# Editing a minibinder against a Bacillota HTH domain-containing protein

The target is a helix-turn-helix (HTH) domain-containing protein from Bacillota, possibly just one domain of it.

Target sequence: MISLTKRQMDILKQLLGQADYINVKQLAELYEVSERTIRYDLDFIESFLKEYDVTLIRKPGKGIYVRVK

Starting minibinder, 94 residues: MSVREYARLVVAIQAGWLLQQLEKIRRQGYKDGAEEKKREVVEEISYIAGVAKGDKELGKEVKKIAKRAKKLNLEDVVEYLLNKLTKVYKRLKQ

The two are predicted to dock like this:
């Protein structure tokens, strides 16, 4: 089972606590990393969530959120 | 999904992650950064206790766990949570 970094879990906490989309650029600015790094983080978060029946949704032009099956 | 069901799901996710971090700390040993590691562990279990409030019985259980965790040093809190939080996690995953 994949183990998330603290930054990755903090991103997931934000996604779980929010009803709206979160923008990759906003996350990159918040955590002071590149957008590429945020996209890698989201890949790990998505893999982590597979155990929990939670889906990471990525909407081009809008952002990302999580959905519970 | 009800508030209760959502709270149980989110607690399961966050407890699972914290248990992984506790196992990592135990493997690394308690020599370096013990105060900082203890503070981070207490912050995480306290956060989980807040989320757990969406389920009344789970909320009371995790609140008690978090309260005890605050009183323990790093080595003791790691063993305490690996015991108590694992039981909660397994029950939520059933």
């Amino acid at each position: 089972m994949i183990s998330l970094t603290k930054r990755q879990m903090d991103i997931l906490k934000q996604l779980l606590g929010q009803a709206d989309y979160i923008n990759v650029k906003q996350l990159a600015e918040l955590y002071e990393v590149s957008e590429r790094t945020i996209r890698y983080d989201l890949d790990f978060i998505e893999s982590f969530l597979k155990e929990y029946d939670v889906t990471l949704i990525r909407k081009p032009g809008k952002g990302i959120y999580v959905r519970v099956k | 999904m009800s508030v209760r069901e959502y709270a149980r799901l989110v607690v399961a996710i966050q407890a699972g992650w914290l248990l992984q971090q506790l196992e990592k700390i135990r493997r690394q040993g308690y020599k370096d950064g013990a105060e900082e590691k203890k503070r981070e562990v207490v912050e995480e279990i306290s956060y989980i206790a807040g989320v757990a409030k969406g389920d009344k019985e789970l909320g009371k259980e995790v609140k008690k766990i978090a309260k005890r965790a605050k009183k323990l040093n790093l080595e003791d809190v790691v063993e305490y949570l690996l015991n108590k939080l694992t039981k909660v996690y397994k029950r939520l995953k059933q």

The target's site combines nonpolar side chains (including M9, L16, F48, V54 and V68), the lysines K6 and K13, a loop bearing Y52, and the N-terminal stretch from M1 to T5. The binder meets it mainly with helix 1, supported by helices 2 and 4.

All structures and binding outcomes here are computational estimates, and none has been measured. Each mutant is built from and compared with the template, meaning the best design so far.

## E44F/Y89R

Once E44F/Y89R is in the sequence, predicted affinity is much lower. In the template, binder E44 forms salt bridges with target K6 and K13, while binder Y89 hydrogen-bonds to target E51 and Y52. Phenylalanine cannot pair with lysine as a carboxylate does, a plausible cost, but the mutant has no reliable bound model to inspect. The starting design stays the template.

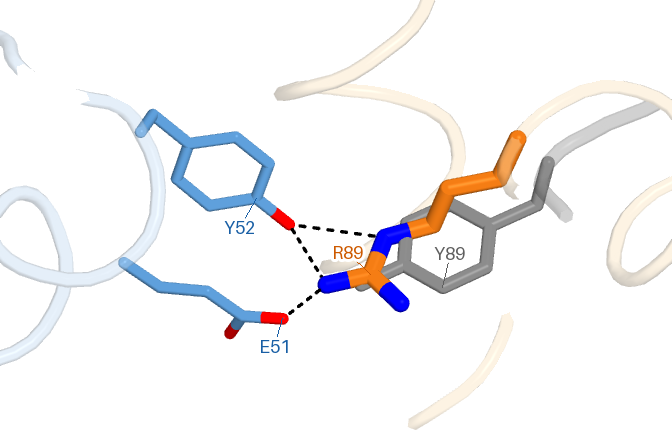
Y89R is shown with target E51 and Y52, with the old side chain gray, the new one orange and target residues blue. Only one of the repeated predictions is pictured each time, with dashes for its possible hydrogen bonds; the text goes by what most predictions agree on, which may be fewer bonds.

## W17Y/E44W/Y89W

What is modeled here is W17Y/E44W/Y89W, and it appears to impair binding severely. Binder W17, on helix 1, normally rests against target L4, K6 and M9 and hydrogen-bonds to the L4 backbone. The edits shrink that ring, remove the charge at binder position 44 and take the hydroxyl from 89. With the mutant's placement uncertain, any of these could matter, and none is kept.

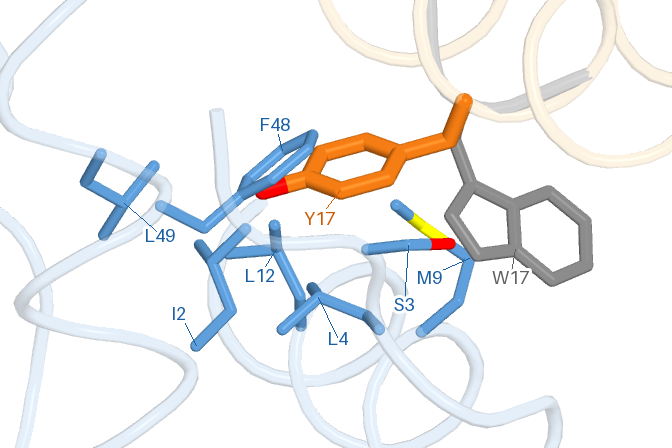
W17Y is laid onto the template's pose, with target I2, S3, L4, M9, L12, F48 and L49.

## W17V/Y47W

Built from the template, the W17V/Y47W mutant is predicted to be by far the weaker binder. Binder Y47, on helix 2, originally lies against target K13, but the new contacts cannot be assigned reliably. Valine lacks both the reach and the ring NH of tryptophan, so it probably cannot stand in for binder W17. The template is unchanged.

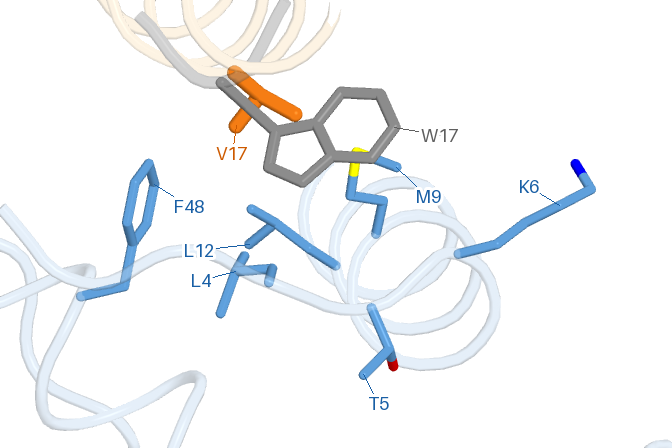
W17V is shown with target L4, T5, K6, M9, L12 and F48.

## Q21W/K93H

Q21W/K93H is under evaluation, and the result is computed to bind far more loosely than the template. Binder Q21 hydrogen-bonds to target S3, whereas tryptophan finds no lasting partner, and binder Q20 also stops packing against S3. On helix 4, histidine hydrogen-bonds to target E51 and touches E51 and Y52, but lacks the lysine's salt bridge. The lost polar contacts may outweigh the new packing, and both edits are dropped.

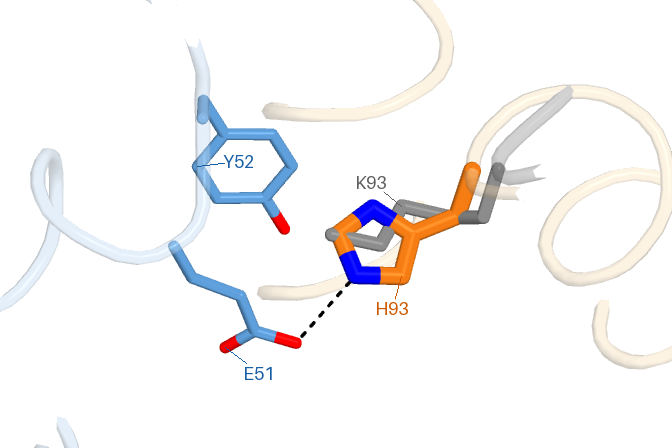
K93H is shown with target E51 and Y52.

## I13L/W17Y

Adding I13L/W17Y is expected to make binding much weaker. Leucine keeps the isoleucine's contacts with target L16, F48 and Y52. Tyrosine still meets target L4 and M9, but loses K6 and the backbone hydrogen bond. Binder V10 and Q21 also let go of target L16 and S3, respectively. Even similar side chains seem able to disturb the seating of helix 1, and the template stands.

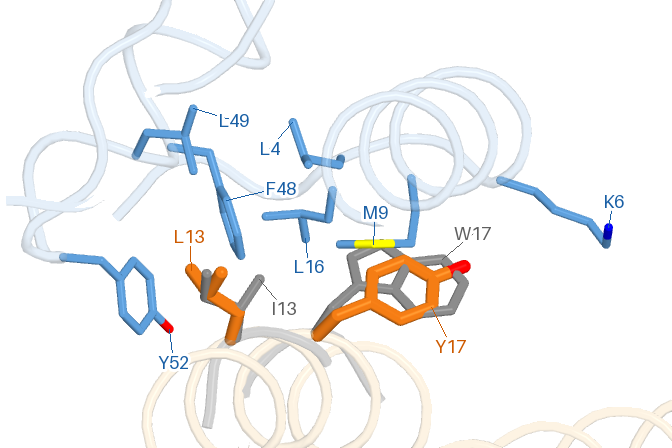
I13L/W17Y is shown with target L4, K6, M9, L16, F48, L49 and Y52.

## A12P/Q14R/G16A

With A12P/Q14R/G16A in the sequence, computed affinity falls sharply. Binder A12 and G16 only graze target Y52 in the template, and binder Q14 lies against target K13. No dependable pose emerges for the mutant, which is discarded. Proline may distort helix 1, and arginine may be repelled by the target lysine.

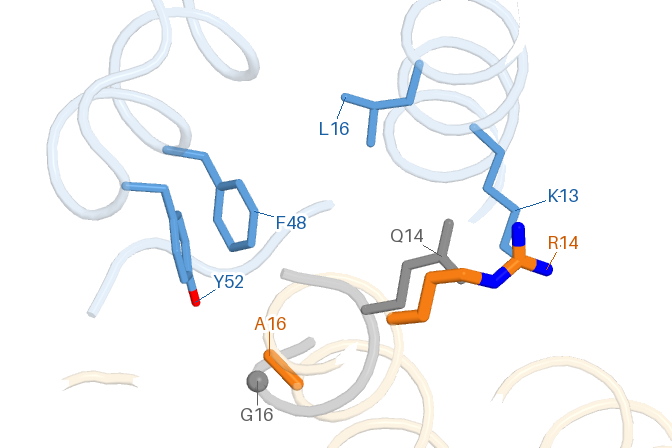
Q14R and G16A are shown with target K13, L16, F48 and Y52.

## V10H/G16N

The modeled change is V10H/G16N, and it appears to impair binding. Histidine keeps the valine's contact with target L16, asparagine gains a hydrogen bond to target Y52, and binder L9 now reaches that tyrosine too. However, binder Q20 and Q21 lose their hold on target I2 and S3. The local gain seems to cost more further along the helix, so the template stays.

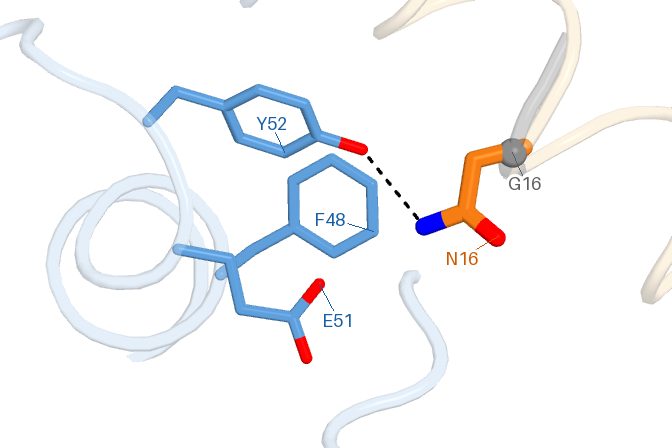
G16N is shown with target F48, E51 and Y52.

## V10M/W17F

The V10M/W17F mutant, made from the template, is a much weaker binder in the prediction. Methionine lengthens the side chain facing target L16, while phenylalanine stays aromatic but has no NH to offer the target L4 backbone. Either could spoil the fit, although the complex is too uncertain to show how. Neither edit is retained.

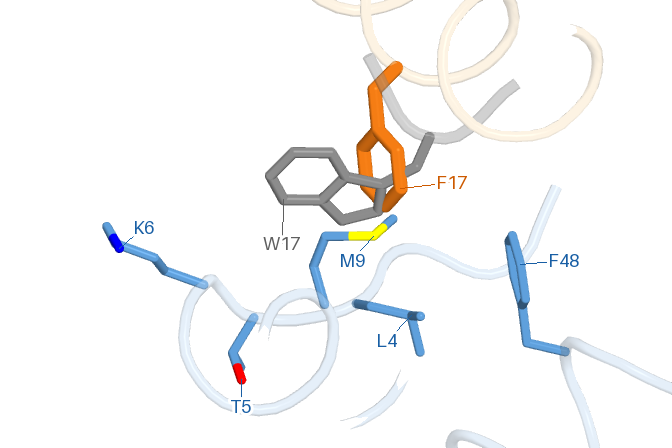
W17F is shown with target L4, T5, K6, M9 and F48.

## Y6Q/W17V

Here Y6Q/W17V is evaluated, giving a predicted binder far looser than the template. Binder Y6 normally hydrogen-bonds to the backbone of target L16 and leans on V68. Removing it along with binder W17 takes large rings from well-separated points on helix 1, which may explain why no convincing pose is found. The mutant is set aside.

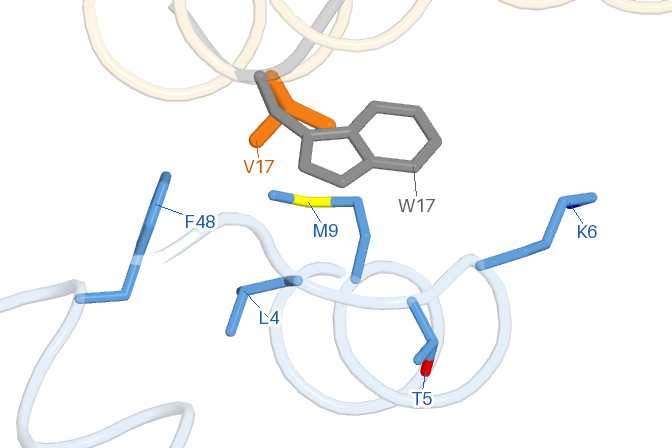
W17V is laid onto the template's pose, with target L4, T5, K6, M9 and F48.

## M1W/I13A/W17A

Introducing M1W/I13A/W17A is predicted to weaken binding greatly. Binder M1, in the opening loop, touches target V68, while binder I13 and W17 cover much of the nonpolar site. Alanines would probably leave that surface poorly filled, though the mutant cannot be placed with confidence. The template is kept.

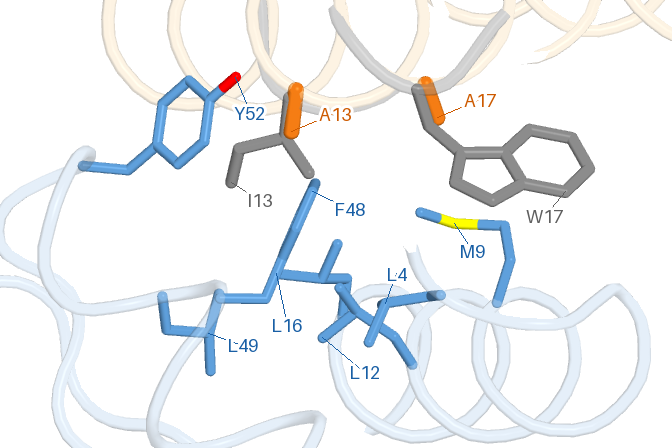
I13A and W17A are laid onto the template's pose, with target L4, M9, L12, L16, F48, L49 and Y52.

## Y89K/K90E

Once Y89K/K90E is in place, predicted affinity is lower. Binder position 89 trades hydrogen bonds with target E51 and Y52 for a salt bridge to E51, and binder K93 loses its bond to the E51 backbone. Binder position 90 has no stable target contact in either form. The new charge pair may be a poor substitute for the tyrosine, and the edits are dropped.

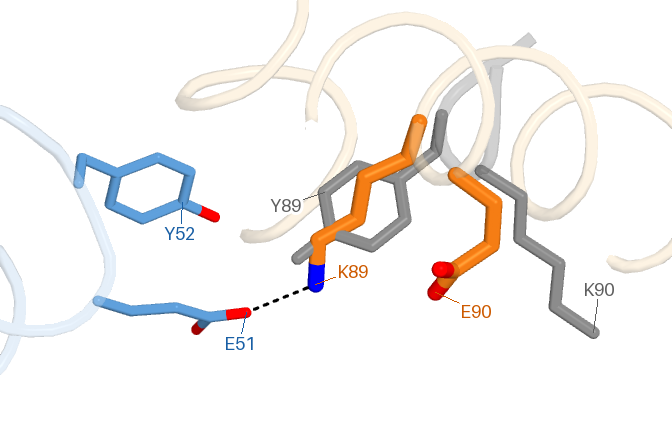
Y89K/K90E is shown with target E51 and Y52.

## E44R/Y47G

Modeled next is E44R/Y47G, which appears to damage binding badly. Arginine pairs with target D10, whose charge sits unfavorably near the original glutamate, but it now faces like charges at target K6 and K13. Glycine gives up the tyrosine's packing against that K13, and binder V10 and Q21 lose contacts too. Complementing the lysines probably matters more than complementing the aspartate. The template stands.

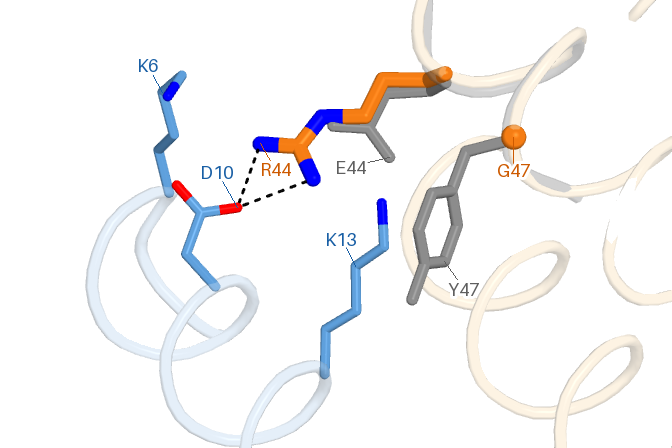
E44R/Y47G is shown with target K6, D10 and K13.

## M1K/Q21E/E44Y

Derived from the template, M1K/Q21E/E44Y is computed to be much the weaker binder. Lysine preserves the contact with target V68. Glutamate only brushes target S3 and L4, without the glutamine's hydrogen bond, and tyrosine replaces the salt bridges with glancing contact at target M9 and K13. Losing these polar pairings is a likely cause, and nothing is carried forward.

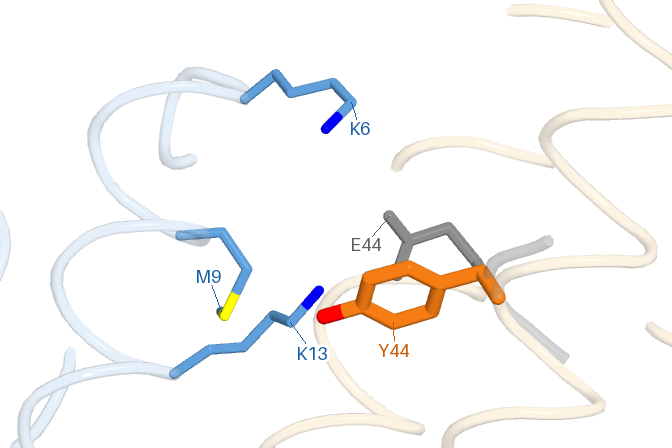
E44Y is shown with target K6, M9 and K13.

## Q14F/W17Y

The mutant being evaluated is Q14F/W17Y, and its predicted binding is far looser. Phenylalanine extends the glutamine's contact with target K13 to M9, L12 and L16, but tyrosine keeps only target M9. Binder I13, Q21 and K93 each lose a contact as well. Broader packing at binder position 14 apparently cannot make up for these losses, so the template stays.

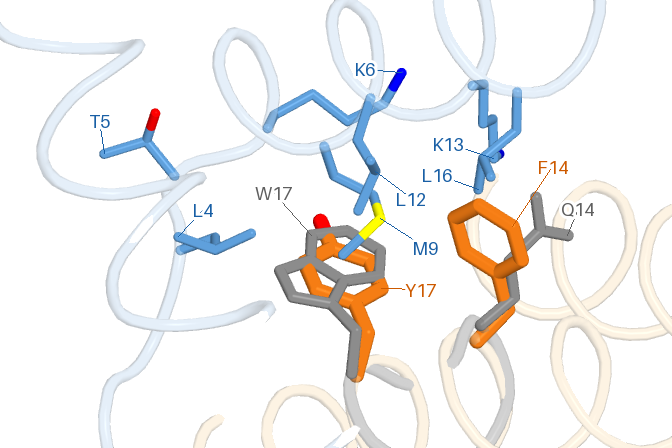
Q14F/W17Y is shown with target L4, T5, K6, M9, L12, K13 and L16.

## Y6E/Q20M

Adding Y6E/Q20M is expected to loosen binding greatly. Glutamate keeps none of the tyrosine's contacts with target L16 and V68, and binder I13 also parts from L16. Methionine lies against target M1, S3 and F48, but lacks the glutamine's hydrogen bond to the target I2 backbone. Both edits thus remove bonds to the target's main chain, a plausible penalty, and neither is kept.

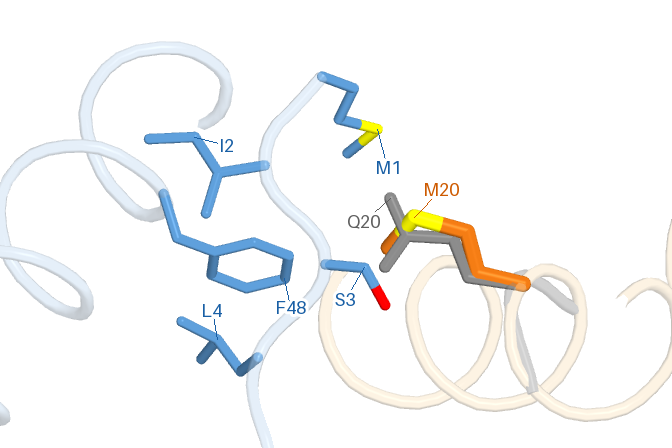
Q20M is shown with target M1, I2, S3, L4 and F48.

## A12F/A34P/G54A

Once A12F/A34P/G54A is in the sequence, predicted affinity is higher. Where binder A12 hardly reaches target Y52, phenylalanine packs against it. Binder Y6 gains packing with target L16, although binder K93 loses its bond to the target E51 backbone.

Binder positions 34 and 54, on helix 2, make no lasting target contact before or after, but could influence the fold. The meeting of aromatic rings is an attractive explanation, yet no mutant isolates it. All three edits enter the new template.

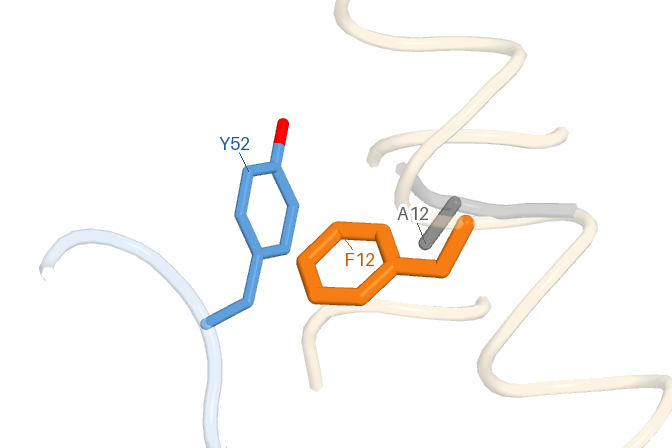
A12F is shown with target Y52.

## A15I/K53E

What is modeled in this case is A15I/K53E, and it appears to enhance binding. Neither binder position, 15 on helix 1 or 53 on helix 2, holds a steady target contact before or after. Binder I13 even loses its packing with target L16, and binder K93 its salt bridge with target E51. The contacts do not explain the gain, which might arise within the binder itself. Both edits are carried forward.

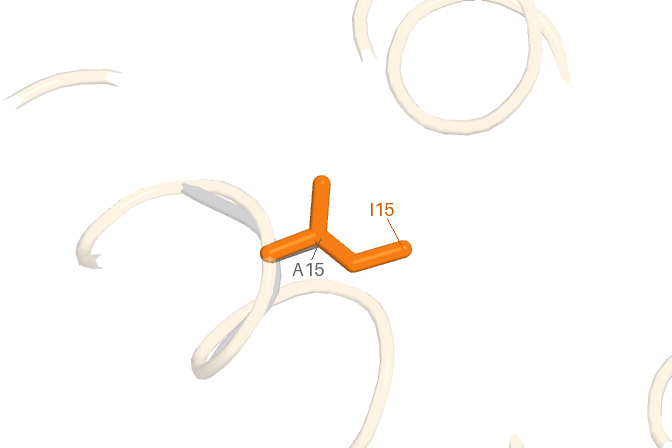
A15I is shown with no target residue close enough to be drawn.

## A12F/A15I/A34P/K53E/G54A

The best design overall carries A12F/A15I/A34P/K53E/G54A. It is predicted to bind better than the starting design, and its interface is modeled with confidence.

Final sequence: MSVREYARLVVFIQIGWLLQQLEKIRRQGYKDGPEEKKREVVEEISYIAGVAEADKELGKEVKKIAKRAKKLNLEDVVEYLLNKLTKVYKRLKQ

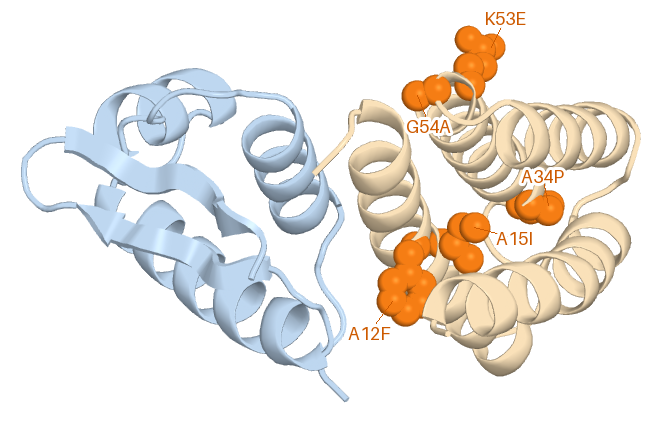
The final complex is shown with the target pale blue, the binder pale orange and side chains that differ from the start as orange spheres.

## What this target wants from a binder

The predictions favor a helix with a nonpolar face. Binder Y6, L9 and V10, helped by binder M1, cover target L16, V54 and V68, while binder I13 meets target F48 and Y52. An aromatic ring at binder position 12 adds contact with that tyrosine and is favored in combination with edits away from the interface.

They also favor hydrogen-bonding side chains along this helix: binder Y6, W17 and Q20 reach the target backbone at L16, L4 and I2, respectively, and binder Q21 reaches target S3. Tryptophan seems well suited to position 17, since every mutant replacing it fares far worse, though always alongside other edits. On the flanks, the favored arrangement places acidic binder E44 and aromatic Y47 against target K13, and binder Y89 against target Y52.

The predictions argue against shrinking binder W17, removing or reversing the charge of binder E44, putting proline in the middle of helix 1, and gaining local contacts at the expense of hydrogen bonds to the target's N-terminal stretch.